User: I have a 64-residue minibinder and its target, a MoaD family protein from a Desulfobacteraceae bacterium.

Target: MKIRVKGYLTVRKAMNGQASLEIEAEELTVTELLEMLCNRYGEDLRCMIFDPETQGQSQDIKILVNGRHFRHLPEGLDSRLKDGDEVSIFPLMAGG

Starting design: GEKEEEAERYRIRYIKYALRQAEKVLKKGKNEKERIEEIKDIIEIAIILLKSGDPELFKEYVKQ

The two are predicted to dock like this:
Amino acid sequence: MKIRVKGYLTVRKAMNGQASLEIEAEELTVTELLEMLCNRYGEDLRCMIFDPETQGQSQDIKILVNGRHFRHLPEGLDSRLKDGDEVSIFPLMAGG
Amino acid sequence: GEKEEEAERYRIRYIKYALRQAEKVLKKGKNEKERIEEIKDIIEIAIILLKSGDPELFKEYVKQ
């Protein structure tokens, strides 16, 4: 199974400027993908994606699977990814 | 229907917001290469959201 991950703005910078990454795995949930990315790129990315106080997914970062927010997937963050899925990760673009 | 019209209104509002952010990036001065990358990111996010049909996602952006 191959998954394409795209990071934008501060997420792209936290991924060492790598805007697009291909992940190969047999089975992978959205949460497991996020953990793999955090393990690869370190604390800067982890603190963006996960709220350090609650340990839950941060509201300041959007995670879309094929253009749909993960909340619309059957199991949310626990939903399984499919071959060819594209996961886009980007911040809310606040003014200023 | 109503969902499609609501989604279109939020798409337009988001596009206006994204264009303002890109304009701010253009006016930052030095670091032309990084400014181009930031503008590219803003445009690609806008394209992703334009292809989406999720009005709740757009509402989060325009509330900021």

How does the binder sit?

Model: Every structure and binding outcome here comes from computation, not experiment. The binder has three helices. The first lays Tyr14 and Tyr17 against target Met93. The second rests Ile45 on target Tyr8, Leu9 and Phe90, while its acidic residues pair with target Arg12 and Lys13. Binder Asp54, in the following loop, hydrogen-bonds to target His72. From the third helix, Glu60 pairs with target Lys62 and Arg71, and Tyr61 covers target Phe90 and Leu92.

User: With this as the parent, what does p.Tyr14Met + p.Asp41Glu do to the binder?

Model: Predicted binding is essentially unchanged, so the parent stays. Met14 loses the tyrosine's contact with target Met93. Glu41 keeps the aspartate's salt bridge to target Arg12 and hydrogen bond to the Leu9 backbone, suggesting that either acid fits.

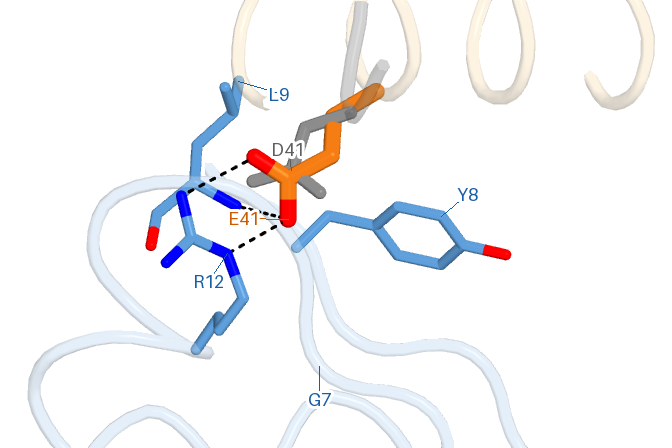
Close-up of p.Asp41Glu by target Tyr8, Leu9 and Arg12, with the old side chain gray, the new one orange and the target's residues blue. In every panel, a dashed line is a polar contact in that particular model; only those that persist from model to model count as bonds in the text.

User: And p.Tyr14Phe + p.Asp54Glu?

Model: This mutant is predicted to improve binding and becomes the parent. Phe14 still touches target Met93. The longer Glu54 keeps the hydrogen bond to target His72, rests against it and adds a salt bridge to Arg71, which binder Glu60 lets go. That extra reach may explain the gain, though neither mutation is isolated.

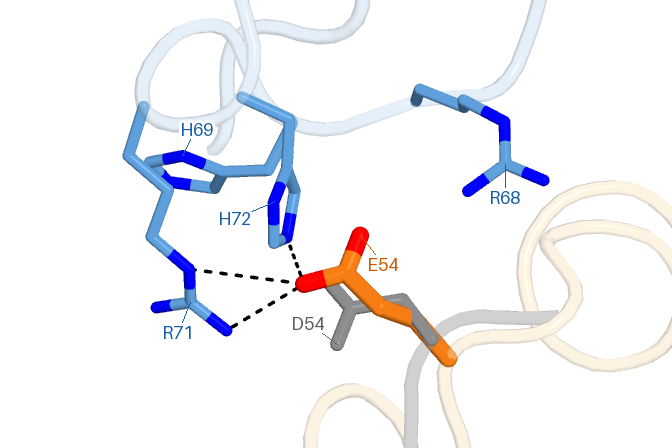
p.Asp54Glu beside target His69, Arg71 and His72.

User: What about p.Tyr17Val + p.Gln21Asn + p.Glu38Asp + p.Tyr61Met?

Model: Together they are predicted to improve binding greatly, and all are carried forward. In the first helix, Val17 gives up backbone hydrogen bonds but touches target Met93 and Gly95, while Asn21 bonds to the backbone of target Ala94, which glutamine only grazed. Asp38 adds target Arg12 and Leu9 to the existing Lys13 pairing. Flexible Met61 fits against target Lys62, Phe90 and Leu92 and bonds backbone to backbone with Met93. Binder Glu60 also regains target Arg71, and binder Lys63 pairs with target Asp60. No single mutation can take the credit.

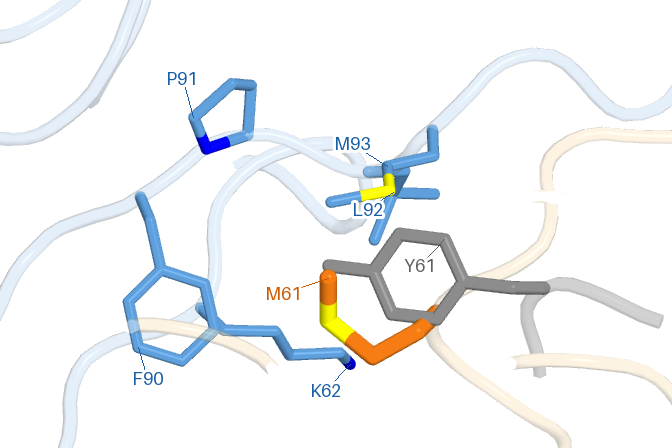
p.Tyr61Met near target Lys62, Phe90, Leu92 and Met93, with the old binder laid onto the new pose.

User: How does p.Ser52Gly + p.Lys63Asn compare?

Model: It is predicted to leave binding about the same, and the parent stands. Position 52 skims target Gly67 and Arg68 either way. Asn63 loses the lysine's contacts with target Asp60, Leu92 and Met93, so these seem dispensable.

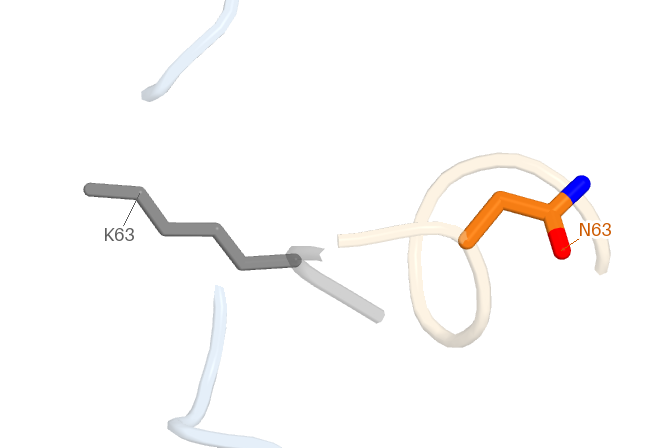
p.Lys63Asn, with the old binder laid onto the new pose and no target residue close enough to draw.

User: What happens with p.Glu54Asn + p.Glu56Asp?

Model: The pair is predicted to impair binding severely. The parent's Glu54 holds target Arg71, His72 and the His69 backbone, whereas the shorter, neutral Asn54 only brushes His72. Position 56 stays marginal, so the lost loop contacts are the likelier cause.

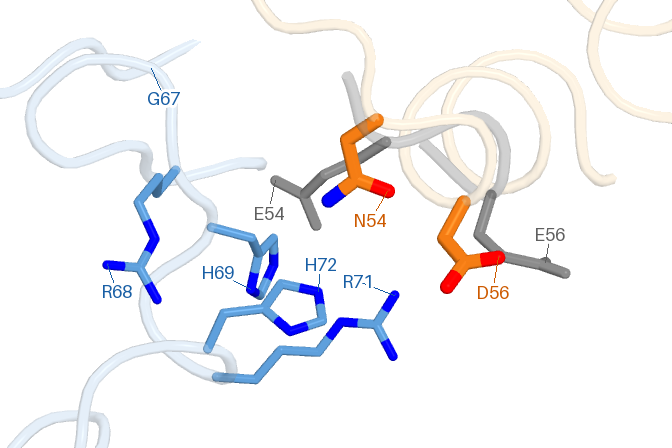
p.Glu54Asn + p.Glu56Asp near target His69, Arg71 and His72.

User: And p.Asn21Thr + p.Ile42Leu + p.Glu54Pro + p.Lys63Tyr?

Model: These are predicted to impair binding heavily. Thr21, Pro54 and Tyr63 keep no steady hold on the target, and Leu42 retains target Leu9 but loses Met93. Proline cannot replace glutamate's charge or hydrogen bonds, although the blame may be shared.

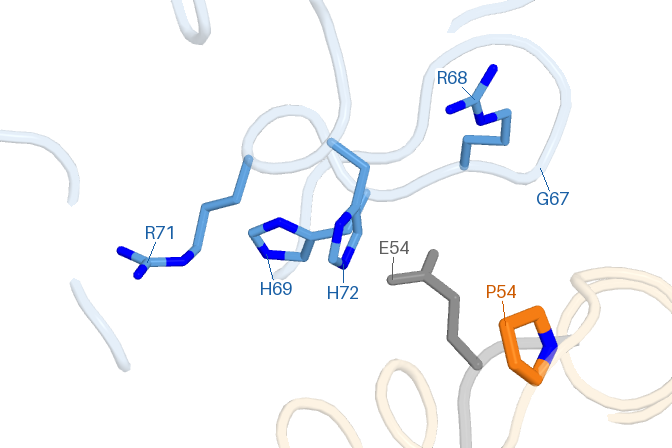
p.Glu54Pro beside target His69, Arg71 and His72.

User: What does p.Ser52Ala + p.Leu57Phe do?

Model: Predicted binding falls sharply. Ala52 remains peripheral, and Phe57 adds target Lys62 and Leu64 to the leucine's His69 contact. However, binder Ile48 and Leu49 come off target Phe90, and binder Val17 leaves target Met93. The bulkier ring may wedge the surfaces apart.

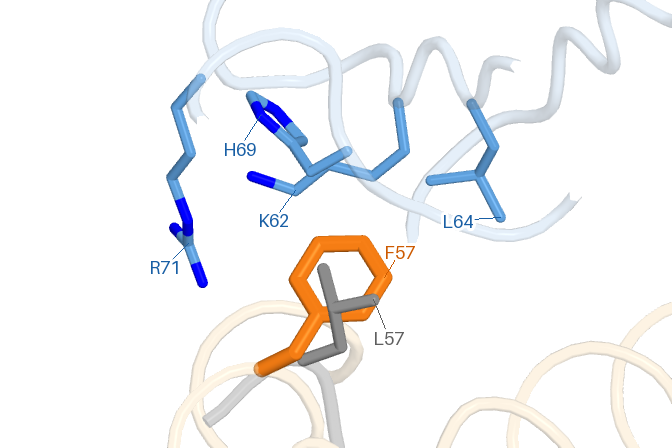
p.Leu57Phe among target Lys62, Leu64 and His69.

User: How about p.Leu26Arg + p.Glu54Asn?

Model: This mutant is predicted to impair binding greatly. Position 26 has no lasting target contact before or after. Asn54 again loses the grip on target His69, Arg71 and His72, and binder Ile48 and Leu49 leave target Phe90.

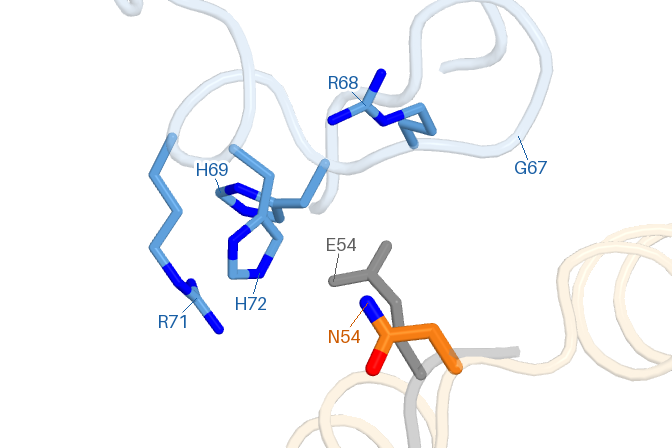
p.Glu54Asn near target His69, Arg71 and His72.

User: And p.Arg13Leu + p.Glu54Asn?

Model: A large loss of binding is predicted. Binder position 13 stays out of the interface. Asn54 does hydrogen-bond to target His72 here, but misses Arg71 and His69, so that bond alone appears insufficient.

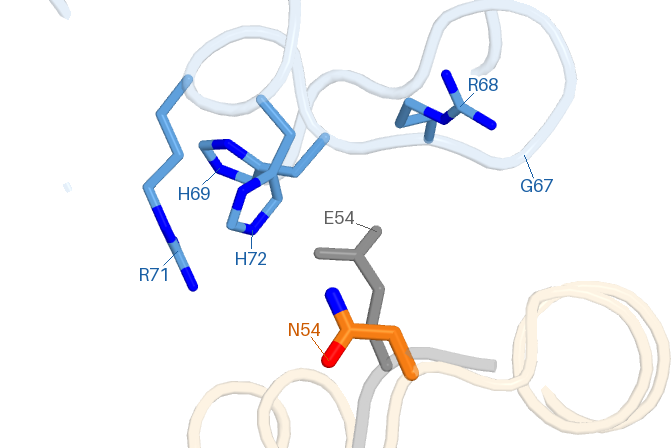
p.Glu54Asn with target His69, Arg71 and His72.

User: What about p.Glu54Asn + p.Lys63Asn?

Model: The combination is predicted to impair binding badly. Asn54 keeps only the bond to target His72, and Asn63 loses its contacts. Because p.Lys63Asn was tolerated earlier, this points to position 54, where glutamate's charge and reach probably both matter.

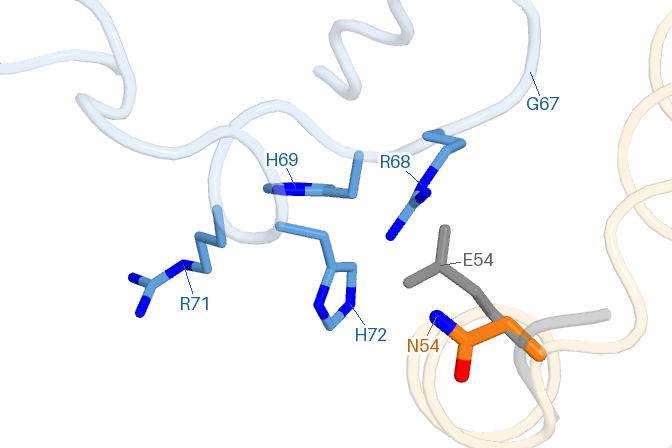
p.Glu54Asn alongside target Arg68, His69, Arg71 and His72.

User: How does p.Asp41Arg + p.Ile45Val + p.Leu57Ile + p.Val62Ile fare?

Model: It is predicted to impair binding drastically, with no trustworthy placement from which to read new contacts. Arginine at 41 would face its own charge in target Arg12, and valine would shrink the isoleucine that spans target Tyr8, Leu9, Phe90 and Met93. Both are plausible causes, inseparable from the other mutations.

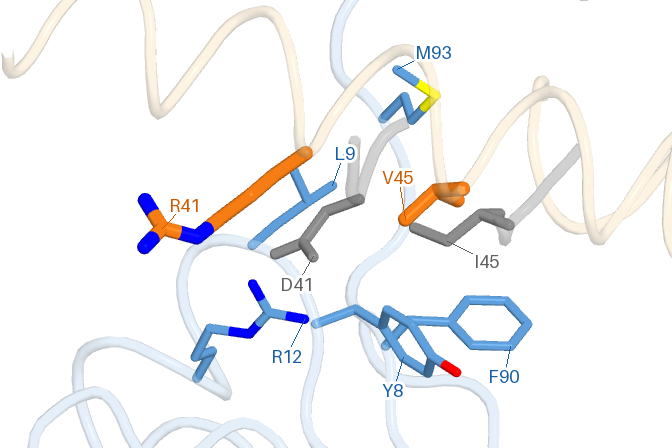
p.Ile45Val + p.Asp41Arg near target Tyr8, Leu9, Arg12 and Phe90.

User: And p.Asn21Gln + p.Glu44Leu + p.Val62Gly + p.Lys63His?

Model: Binding is predicted to be much weaker. Gln21 trades the hydrogen bond to target Ala94 for contact with Met93, while Leu44 still touches target Tyr8. Gly62 and His63 have no stable contacts, and binder Met61 loses its backbone bond to target Met93. Glycine may loosen this tail.

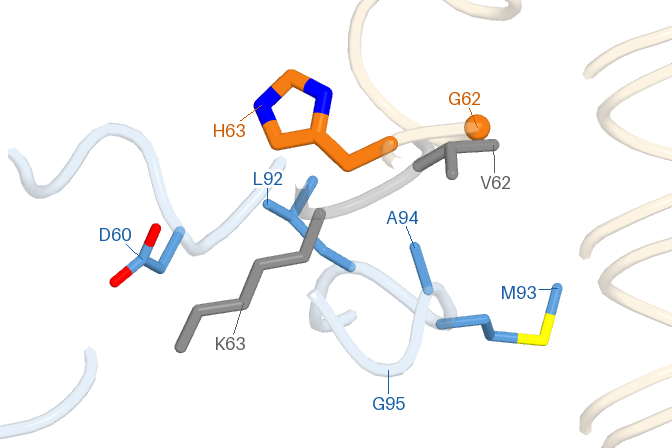
p.Lys63His + p.Val62Gly near target Asp60, Leu92 and Met93.

User: What comes of p.Leu49Ile + p.Glu54Gln + p.Met61Leu + p.Lys63Trp?

Model: The set is predicted to impair binding severely. Ile49 loses target Phe90, Leu61 keeps only target Lys62, and Trp63 just skims the target's end. Gln54 touches target Arg68 and His72, but despite matching glutamate's length, it makes none of its polar bonds. Any of these losses could contribute.

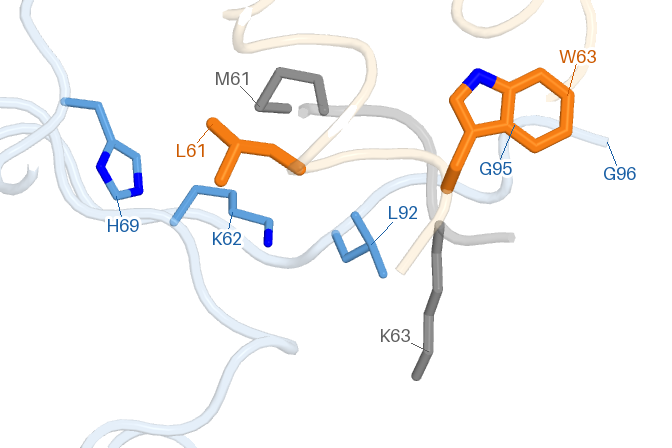
p.Met61Leu + p.Lys63Trp near target Lys62, Leu92 and Gly95, with the old binder laid onto the new pose.

User: How about p.Ser52Gly + p.Glu56Asp?

Model: This one is predicted to impair binding. Both positions hardly meet the target, yet binder Glu54 and Leu57 lose their contacts with target His69. Earlier tolerance of Gly52 casts suspicion on Asp56, perhaps because aspartate suits helices less well. Its own contacts offer no explanation.

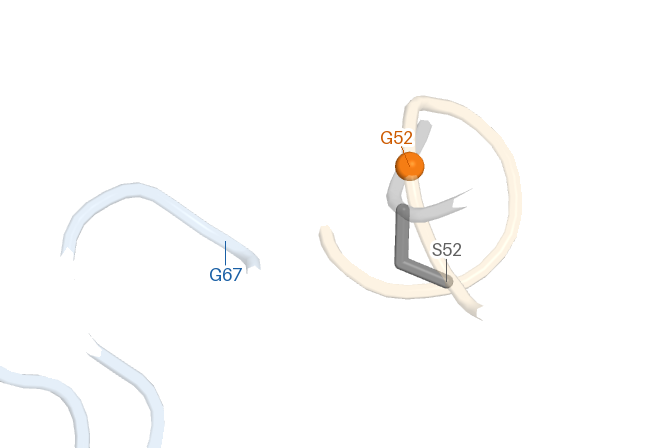
p.Ser52Gly beside target Gly67.

User: And p.Phe14Tyr + p.Asp41Trp + p.Ile45Val + p.Lys63Met?

Model: Predicted binding drops steeply, and the model finds no reliable way to seat the binder. Tryptophan would put uncharged bulk where aspartate pairs with target Arg12, and valine would again thin the hydrophobic center. The individual effects cannot be separated.

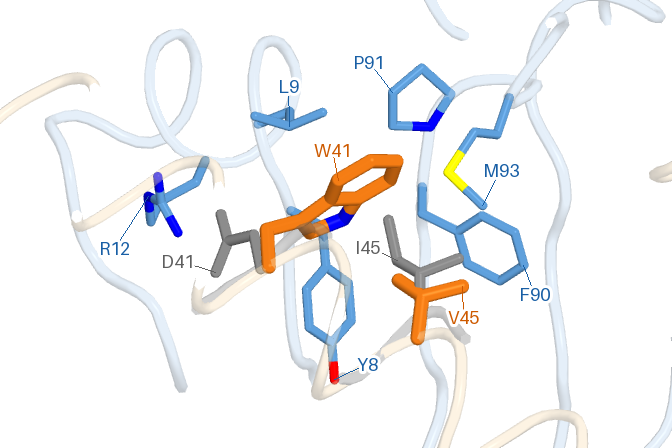
p.Asp41Trp + p.Ile45Val near target Tyr8, Leu9, Arg12 and Phe90.

User: What does p.Asp41Asn + p.Leu49Val + p.Glu56Gln + p.Glu60Arg do?

Model: It is predicted to impair binding greatly. Asn41 keeps the bond to the target's Leu9 backbone, but its salt bridge to Arg12 becomes a hydrogen bond. Val49 falls short of target Phe90, and Gln56 makes no steady contact. Arg60 pairs with target Asp60 instead of Lys62 and Arg71, which apparently fails to compensate.

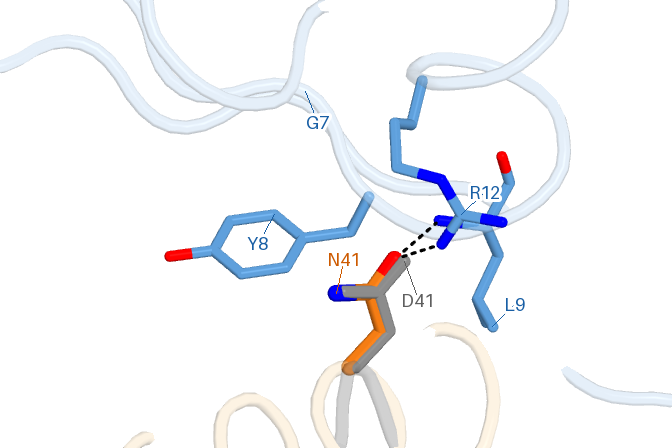
p.Asp41Asn by target Tyr8, Leu9 and Arg12.

User: And p.Phe14Tyr + p.Leu57Gln?

Model: These are predicted to impair binding. Tyr14 still meets target Met93, and Gln57 replaces the leucine's packing with hydrogen bonds to the backbone of target Gly67 and His69. Binder Ile42 and Ile45 meanwhile lose target Met93, so the new bonds may come at the expense of hydrophobic fit.

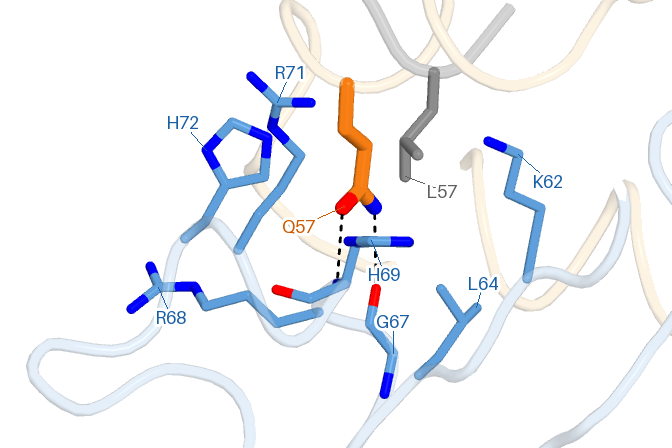
p.Leu57Gln near target Leu64, Gly67 and His69.

User: What about p.Asn21Phe + p.Glu44Val + p.Glu60His + p.Lys63Trp?

Model: The mutant is predicted to impair binding heavily, and the binder shifts position. Phe21 loses the bond to target Ala94, His60 loses its salt bridges, and Val44 stays on target Tyr8. His60 and Trp63 find backbone bonds to target Gly95 and Pro91, respectively, but binder Phe14 and Val17 leave target Met93, seemingly a poor exchange.

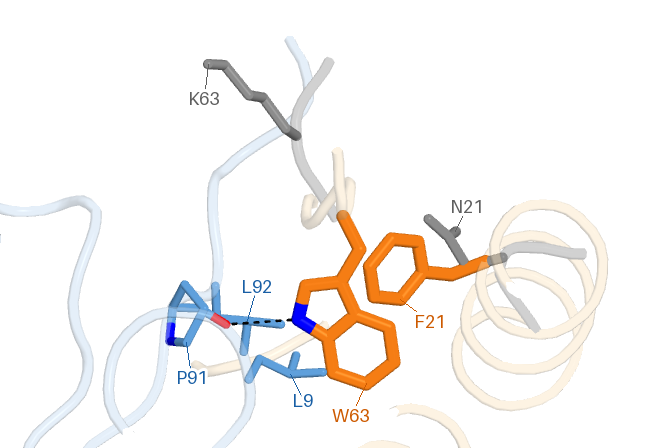
p.Lys63Trp + p.Asn21Phe near target Leu9, Pro91 and Leu92, with the old binder laid onto the new pose.

User: And p.Asp38Ala + p.Glu60Lys?

Model: Far weaker binding is predicted. Ala38 gives up the salt bridges to target Arg12 and Lys13, and Lys60 puts a positive charge near target Arg71, where glutamate paired with it. Both basic patches lose an acidic partner, which probably explains the drop.

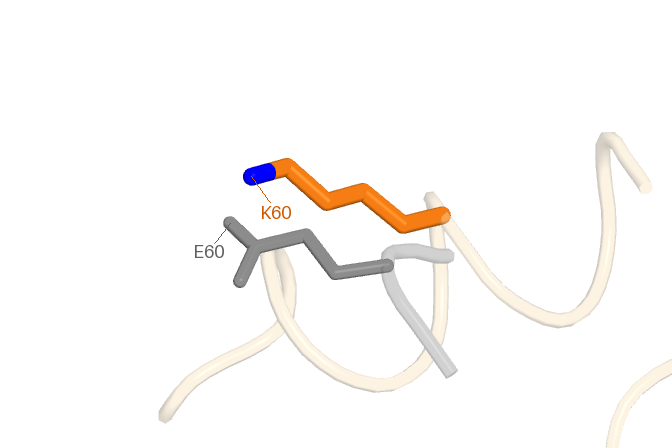
p.Glu60Lys, with the old binder laid onto the new pose and no target residue close enough to draw.

User: Which design comes out best, and what does this target want?

Model: The best is the standing parent, p.Tyr14Phe + p.Tyr17Val + p.Gln21Asn + p.Glu38Asp + p.Asp54Glu + p.Tyr61Met. It is predicted to bind far better than the start, with a confidently modelled interface.

Final design: GEKEEEAERYRIRFIKVALRNAEKVLKKGKNEKERIEDIKDIIEIAIILLKSGEPELFKEMVKQ

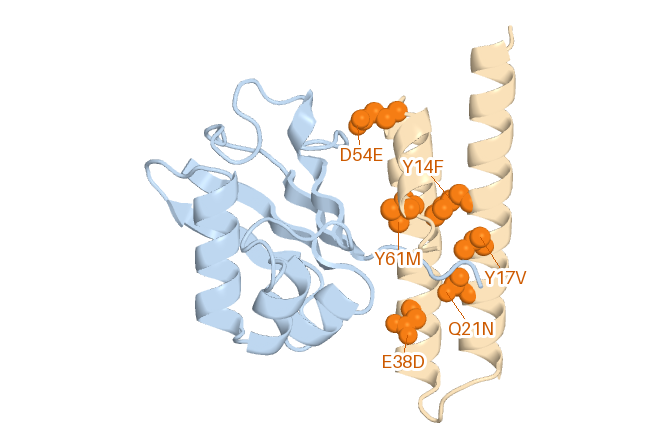
The whole final complex, with the target pale blue, the binder pale orange and side chains that differ from the start as orange spheres.

The predictions favor a snug hydrophobic center flanked by acids. Binder Ile42, Ile45, Ile48, Leu49 and Met61 together cover target Tyr8, Leu9, Phe90, Leu92 and Met93. Binder Phe14 and Val17 also shield target Met93, while binder Asn21 bonds to the target's Ala94 backbone. On one flank, acids at binder positions 34, 37, 38 and 41 meet target Arg12 and Lys13. On the other, binder Glu60 meets target Lys62 and Arg71, and binder Glu54, the best-supported choice, ties together target His69, Arg71 and His72. Binder Lys63 appears less important.

Since mutations came in groups, the cautions are inferences. The predictions favor keeping leucine at binder position 57 over a ring or a polar side chain, not shrinking 45 or 49, and not neutralizing or reversing the acids at 38, 41, 54 and 60.